Interviewer: The starting design is an 88-residue minibinder against a DUF2442 domain-containing protein from Nocardia.

The target sequence is: MLTLRVTNPHEDKVVRVWLEPMGEDYWMRPREAFTFEFDEREFSASMCGAHFDVSWDDGDLIVWAGAIAKVRDQSGTELECGHQRPPVD

The starting binder is: SVEEEREKEIEEIKKKNKEIIDEIIEESKKKPPKELYDFLMKKQEELTKVNKRLLKLDSSEEIQEIIRSSTKKFIKILDKTVELIKNQ

Predicted structure:
């Protein structure tokens, strides 16, 4: 299992993370850490030139994974697309 | 053959990806921002399922570009919609 841990170091900011290529959004509250994981047997170098490719775009964190990935919180609970998405009102 | 059936499934799913994006674009011209936002949240679920299925069948550069392009369009429309809601 290949894993990437991402931590939001802010005390007062929420960070939106886009998981690519699927196009899923995960929202990290201050000081939270999420783990992105996939089975190394599913890795495709044509899908991503590295196991994970992480970038920043206009305040978003972009995680491009080399296979279809799952996202877990610090307790190991699998998260779903839209986790902690803020209300628009 | 198995390969022919797989290729047919890939083409069907590519069509579905395009249909979802075309519907998003068309509805973005019609719906007020709050209604569009709710519509987009449902369409995101459909789009991610389609993209995951497509990647399981074919992870070629062509397929990745289709997914990347559709995701970019979705994000752009979503962010514009949120901006309009906030500026009401």
């Amino acid at each position: 299992m290949l894993t990437l841990r991402v931590t939001n170091p802010h005390e007062d900011k929420v960070v939106r993370v886009w998981l690519e290529p699927m196009g899923e959004d995960y929202w990290m509250r201050p000081r939270e850490a999420f783990t992105f994981e996939f089975d190394e047997r599913e890795f495709s170098a044509s899908m991503c030139g590295a196991h994970f490719d992480v970038s920043w775009d206009d305040g978003d964190l972009i995680v491009w994974a080399g296979a279809i990935a799952k996202v877990r919180d610090q307790s190991g609970t699998e998260l779903e697309c839209g986790h902690q998405r803020p209300p628009v009102d | 053959s198995v390969e022919e059936e797989r290729e047919k499934e890939i083409e069907e799913i590519k069509k579905k990806n395009k249909e979802i994006i075309d519907e998003i674009i068309e509805e973005s011209k019609k719906k007020p921002p709050k209604e569009l936002y709710d519509f987009l949240m449902k369409k995101q679920e459909e789009l991610t399922k389609v993209n995951k299925r497509l990647l399981k069948l074919d992870s070629s550069e062509e397929i990745q570009e289709i997914i990347r392009s559709s995701t970019k369009k979705f994000i752009k429309i979503l962010d514009k919609t949120v901006e309009l809601i906030k500026n009401q």

How does it sit on the target?

Designer: All the structures and effects here come from computational prediction, not measurement, and real binding may differ. The binder presents its second and third helices. On helix 2, Gln44 hydrogen bonds to the target's Asp25, Arg85 and Gly23 backbone, while Lys34 and Lys52 form salt bridges with the target's Asp89 and Glu24, respectively. Helix 3 lays Ile75 and Leu78 against Trp18 on a target strand, and pairs Asp79 with the target's Arg16. Both helices and the turn between them also meet target loops.

Interviewer: With that as the baseline, what happens in a candidate carrying L55R and L78R?

Designer: It is a far poorer predicted binder, with no reliable placement on the target. In the baseline, Leu55 on helix 2 rests against the target's Met47 and Ile68, and Leu78 on helix 3 against its Trp18. Long, charged arginines probably suit these hydrophobic patches badly, but their separate effects are unknown.

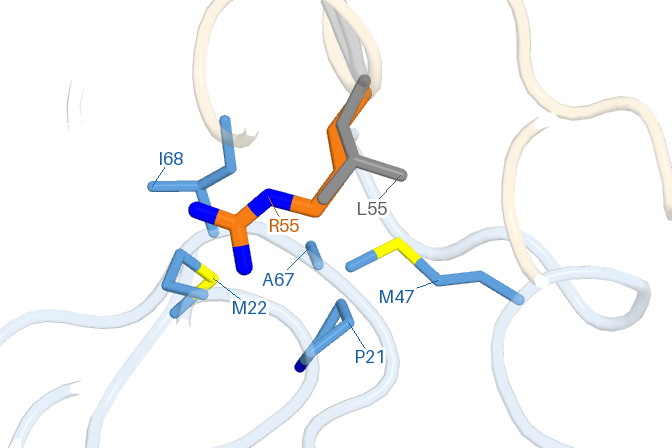
L55R is overlaid on the baseline pose near target Met22, Met47 and Ile68, with the old side chain gray, the new one orange and target residues blue. Here and below, any dashes link polar atoms that lie close in one sampled model; the text goes by what most predictions agree on, which may be fewer bonds.

Interviewer: What about S59P together with L78R?

Designer: Predicted binding is reduced. Ser59, in the binder's turn, hydrogen bonds to the target's Ser44 and, through its backbone, to Ser46. Proline has neither a hydroxyl nor a backbone NH, and only grazes Ser46. Meanwhile, binder Arg78 lies near the target's Arg16 and Arg85, where like charges probably repel. Either substitution could be responsible, and a new contact between binder Leu55 and target Met22 does not make up the loss.

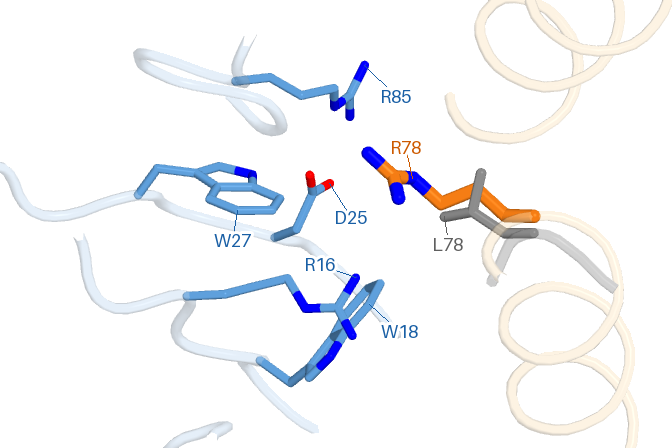
L78R is shown with target Arg16, Trp18 and Arg85.

Interviewer: How does K34N fare?

Designer: It is predicted to be deleterious. Lys34 on helix 2 pairs with Asp89 at the target's C-terminus, whereas the shorter, neutral asparagine finds no lasting contact. Losing the charge pair is the likely cost.

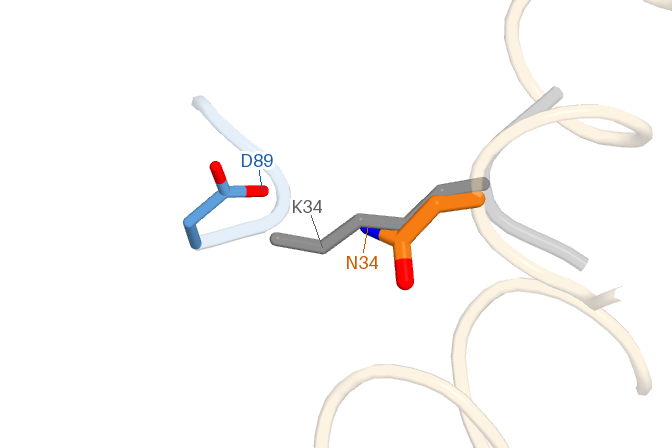
K34N is shown with target Asp89.

Interviewer: And Q64R, on helix 3?

Designer: That substitution is expected to reduce affinity. The binder's Gln64 hydrogen bonds to the backbone of target Ser46 and leans on Met47. Arginine bonds to both backbones and also reaches target Trp64, but binder Leu55 loses touch with target Ile68. The larger side chain may disturb nearby packing, so added contacts need not mean a better fit.

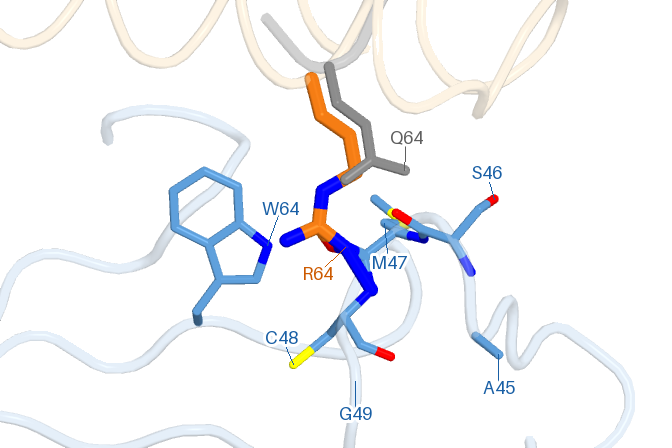
Q64R appears beside target Ser46, Met47 and Trp64.

Interviewer: Back on helix 2, what does K34H do?

Designer: It gives a poorer predicted binder. Histidine touches the target's Asp89 without forming the salt bridge. Binder Thr48 and Ser59 gain hydrogen bonds to the target's Met22 backbone and Ser46, respectively, while binder Leu55 parts from target Ile68. Histidine is mostly uncharged at neutral pH, so this result and the asparagine one both suggest that lysine's charge matters here.

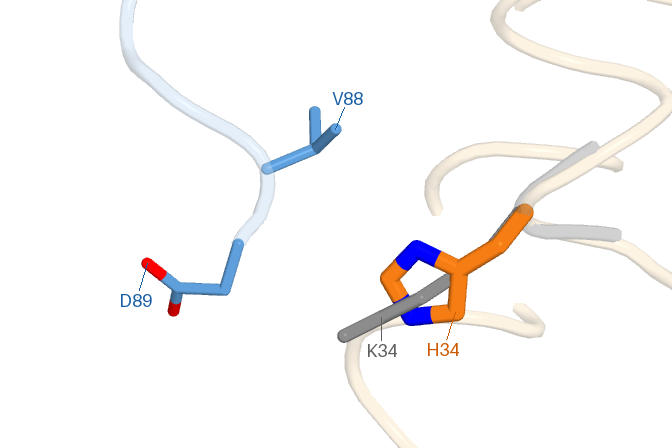
K34H is shown with target Val88 and Asp89.

Interviewer: What about K52S, farther along that helix?

Designer: It is predicted to destabilize the complex. The binder's Lys52 does two jobs: its hydrocarbon stem lies against the target's Met22 and Ile68, and its charged tip pairs with Glu24. Serine keeps only the Met22 contact, and binder Leu55 also loses target Ile68. Binder Thr48 picks up target Met22, and binder Gln64 picks up target Trp64, but these apparently cannot replace lysine's reach and charge.

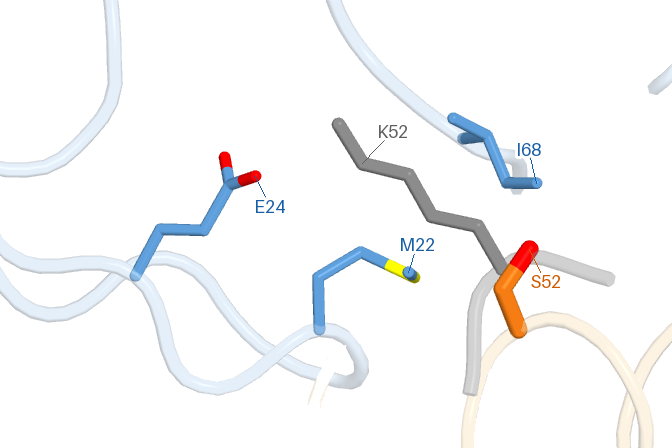
K52S appears with target Met22, Glu24 and Ile68.

Interviewer: Suppose M41Y and Q44F come together?

Designer: Predicted binding is greatly reduced, and the binder's position becomes uncertain. In the baseline, Met41 on helix 2 lies against the target's Arg85, while nearby Gln44 makes its hydrogen bonds and touches target Cys81. Phenylalanine's side chain cannot make those bonds, and two aromatic rings may crowd the site. This pair does not show how the blame divides.

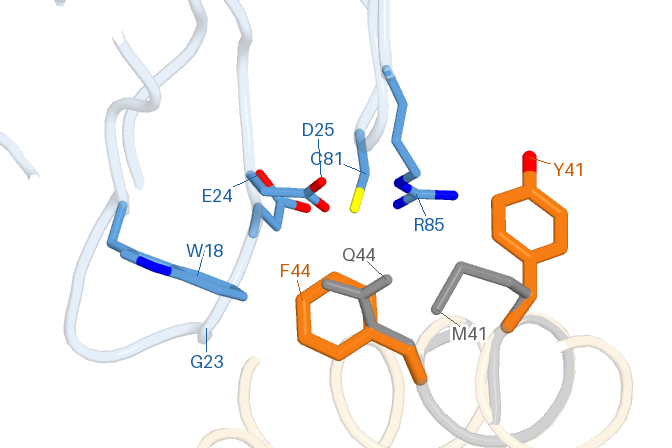
M41Y and Q44F are overlaid on the baseline pose near target Gly23, Asp25, Cys81 and Arg85.

Interviewer: And Q44F with S59D?

Designer: That combination is predicted to be strongly deleterious, again without a trustworthy pose. It alters both the glutamine that bonds to target Gly23, Asp25 and Arg85 and the serine that bonds to target Ser44 and Ser46. Sharing Q44F with the previous candidate casts suspicion on it, though a negative charge in the binder's turn could also contribute.

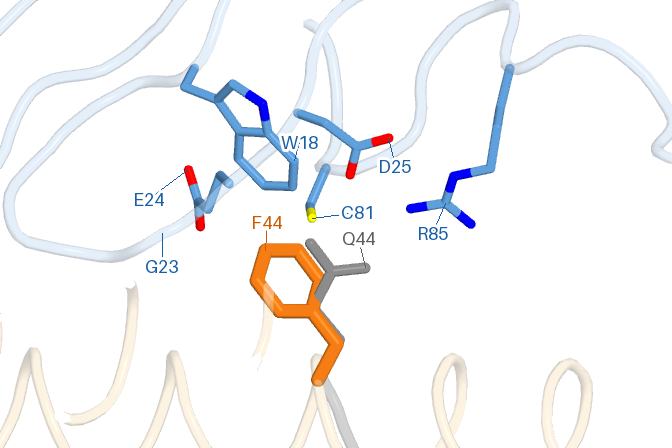
Q44F is overlaid on the baseline pose beside target Gly23, Asp25 and Arg85.

Interviewer: What does E61L do, near the start of helix 3?

Designer: It makes a better predicted binder and becomes the new baseline. The binder's Glu61 has no persistent target contact, and leucine only brushes the target's Ser46. Removing a charge at the interface rim might help, but so faint a contact does not really explain the gain.

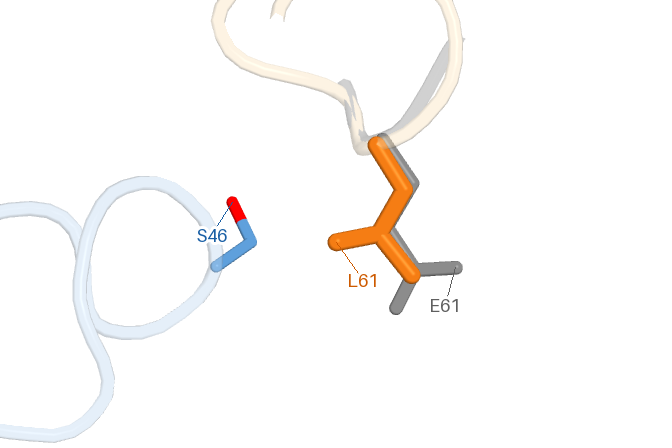
E61L is shown with target Ser46.

Interviewer: With Leu61 carried forward, how does Y37L compare?

Designer: It is expected to reduce affinity sharply. Tyrosine and leucine at this helix 2 position both rest on the target's Val88, so the contacts leave the drop unexplained. Perhaps the broad ring covers that loop in a way a smaller, branched side chain cannot.

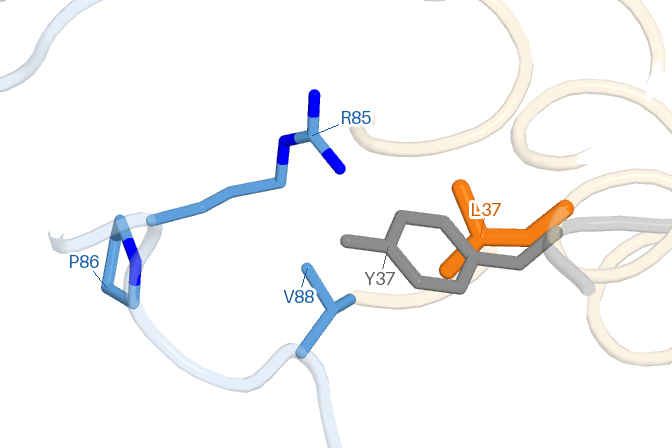
Y37L appears with target Arg85, Pro86 and Val88.

Interviewer: What about I67Y and V82L, both on helix 3?

Designer: Together they are predicted to destabilize the complex severely, leaving no dependable binding arrangement. In the baseline, binder Ile67 sits against target Pro21, and binder Val82 against target Val88. Both replacements are larger, so crowding is plausible at either site or both.

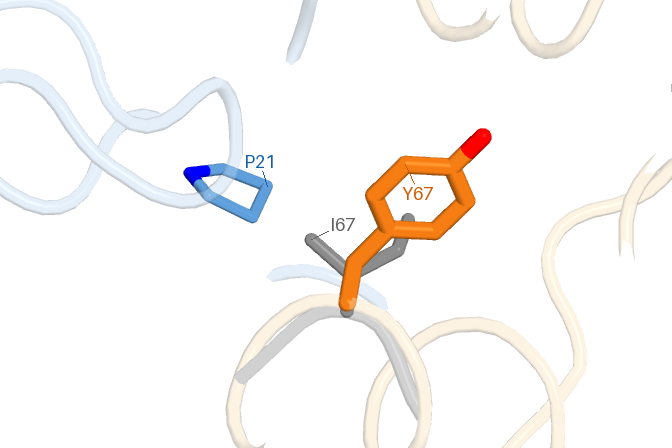
I67Y is overlaid on the baseline pose beside target Pro21.

Interviewer: How does Q44I fare by itself?

Designer: This candidate is a much poorer predicted binder and cannot be placed with confidence. Glutamine's amide both donates and accepts hydrogen bonds, which suits the target's Gly23 backbone, Asp25 and Arg85. Isoleucine's side chain does neither, and would probably leave those polar groups without a partner.

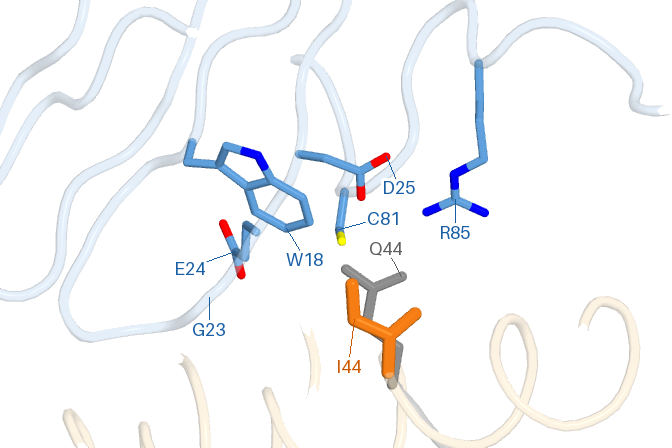
Q44I is shown with target Gly23, Asp25 and Arg85.

Interviewer: And Q44F by itself?

Designer: Predicted binding is again greatly reduced. The binder adopts a different pose, with Phe44 against the target's Pro21, Met47 and Trp64, away from glutamine's polar partners. Both hydrophobic replacements fare badly, which suggests that the hydrogen bonds of Gln44 help set the binder's orientation.

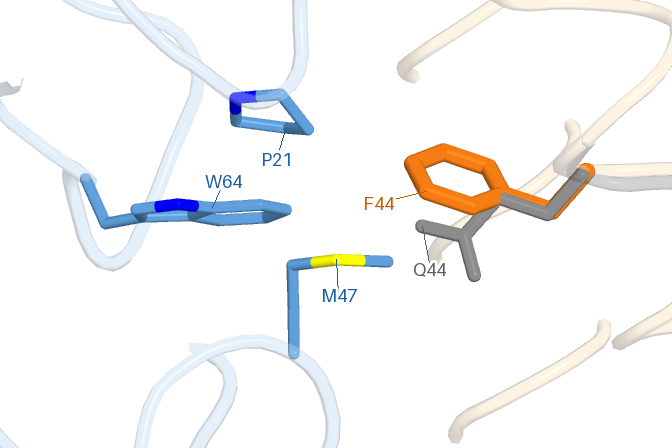
Q44F is shown near target Pro21, Met47 and Trp64, with the baseline binder overlaid on the candidate's pose.

Interviewer: What happens with R68K, on helix 3?

Designer: It is predicted to be beneficial, and joins E61L in the baseline. Lysine keeps the positive charge and, like arginine, lies against the target's Trp64. The differences appear nearby. Binder Gln64 gains a hydrogen bond to target Ser44 and packing against Ser46, and binder Ile67 reaches target Met22, while the backbone-mediated bonds from binder Ser59 and Gln64 to target Ser46 disappear. The slimmer side chain may let this end of the helix settle more comfortably.

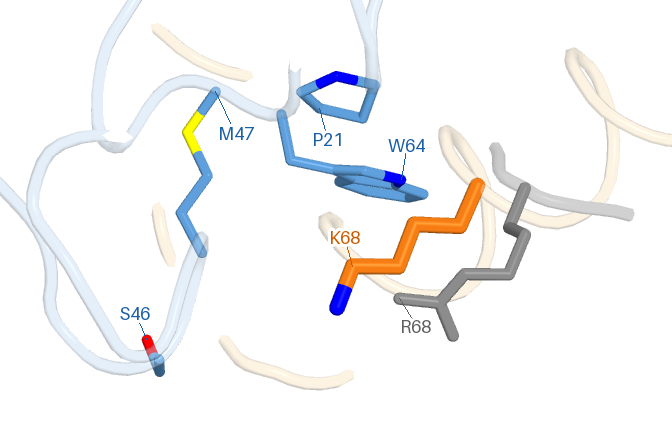
R68K appears with target Pro21, Ser46, Met47 and Trp64.

Interviewer: What about V2E and I13L, on helix 1?

Designer: The pair is expected to enhance affinity, and both are carried forward. Neither position holds a contact with the target before or after. Elsewhere, binder Lys68 gains hydrogen bonds to the backbones of target Ser46 and Met47 and nestles against Met47, while binder Thr48 loses its contact with target Glu24. The effect is presumably indirect, perhaps through how the helices sit together, and neither substitution can be credited alone.

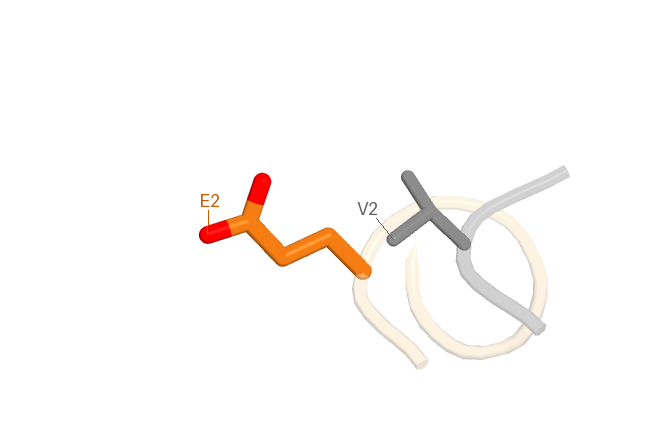
V2E is shown with no target residue close enough to draw.

Interviewer: And E3I, on the same helix?

Designer: Predicted binding is essentially unchanged, so the baseline keeps Glu3. Neither glutamate nor isoleucine engages the target from here, which probably explains why such different chemistry matters so little.

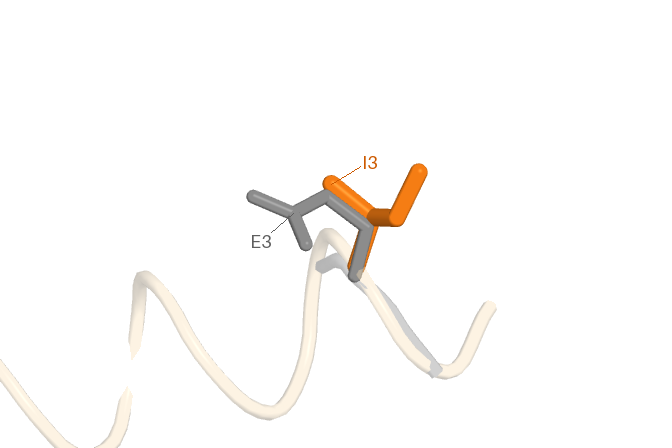
E3I is shown with no target residue within drawing range.

Interviewer: What does M41E do?

Designer: It is predicted to be about neutral, and the baseline retains Met41. On helix 2, methionine lies along the target's Arg85, whereas glutamate forms a salt bridge with it. The attraction may be offset by lost packing and the cost of stripping water from the charges.

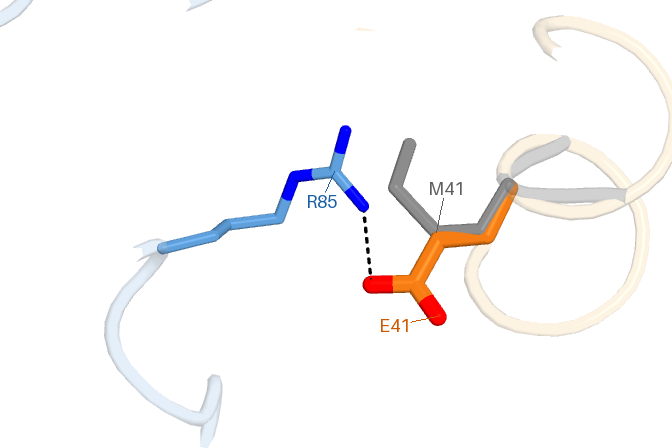
M41E appears beside target Arg85.

Interviewer: How do K52H and I75M fare together?

Designer: They make a far poorer predicted binder with no convincing pose, and neither is kept. Histidine lacks the reach and dependable charge that binder Lys52 brings to the target's Met22, Ile68 and Glu24. Methionine is more flexible than the binder's Ile75 and may fit target Trp18 less snugly. The K52S result makes loss of the lysine a plausible contributor, but the two effects are not separated.

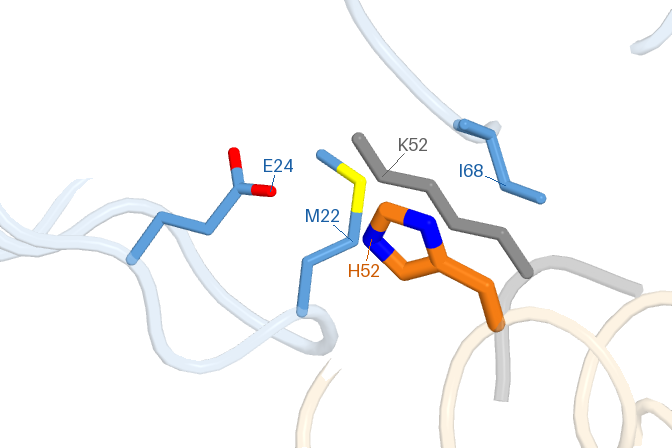
K52H is overlaid on the baseline near target Met22, Glu24 and Ile68.

Interviewer: Which design comes out best overall?

Designer: The one carrying V2E, I13L, E61L and R68K. It is a far better predicted binder than the start, and its interface is modelled with confidence.

Its sequence is: SEEEEREKEIEELKKKNKEIIDEIIEESKKKPPKELYDFLMKKQEELTKVNKRLLKLDSSLEIQEIIKSSTKKFIKILDKTVELIKNQ

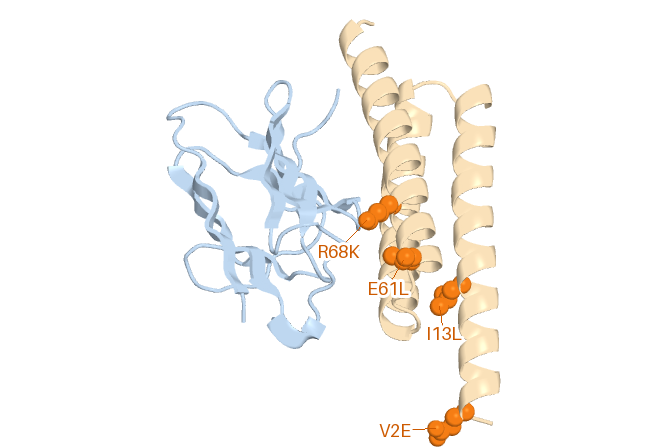
The whole final complex is shown with the target pale blue, the binder pale orange and the side chains that differ from the start as orange spheres.

Interviewer: So what does this target want from a binder?

Designer: The predictions favor a polar anchor flanked by closely fitted packing. On the binder's helix 2, that means glutamine at 44 for the target's Gly23, Asp25 and Arg85, tyrosine at 37 over target Val88, and a long, positive lysine at 52 for target Met22, Ile68 and Glu24. Position 41 accepts methionine or glutamate beside target Arg85. Lysine is preferred at 34 in the starting design, although its salt bridge is absent from the final interface.

The modelled hydrophobic contacts come from binder Leu55 and Ile67 on the target loops around Met22, binder Ile75 and Leu78 on target Trp18, and binder Ile85 on target Val88. Their individual needs are less certain, since they change only in pairs or not at all. Along helix 3, Gln64 and Lys68 bond to the target loop around Ser46, Thr71 bonds to the target's Pro21 backbone, and Asp79 pairs with target Arg16. Leucine is favored over glutamate at binder position 61, on the rim.

The predictions argue against hydrophobic replacements at binder position 44, leucine at 37, shorter neutral residues at 34 or 52, and arginine at 64 or 68. More tentatively, they disfavor extra bulk or charge in the hydrophobic contacts, particularly a positive charge at 78, close to the target's Arg16 and Arg85.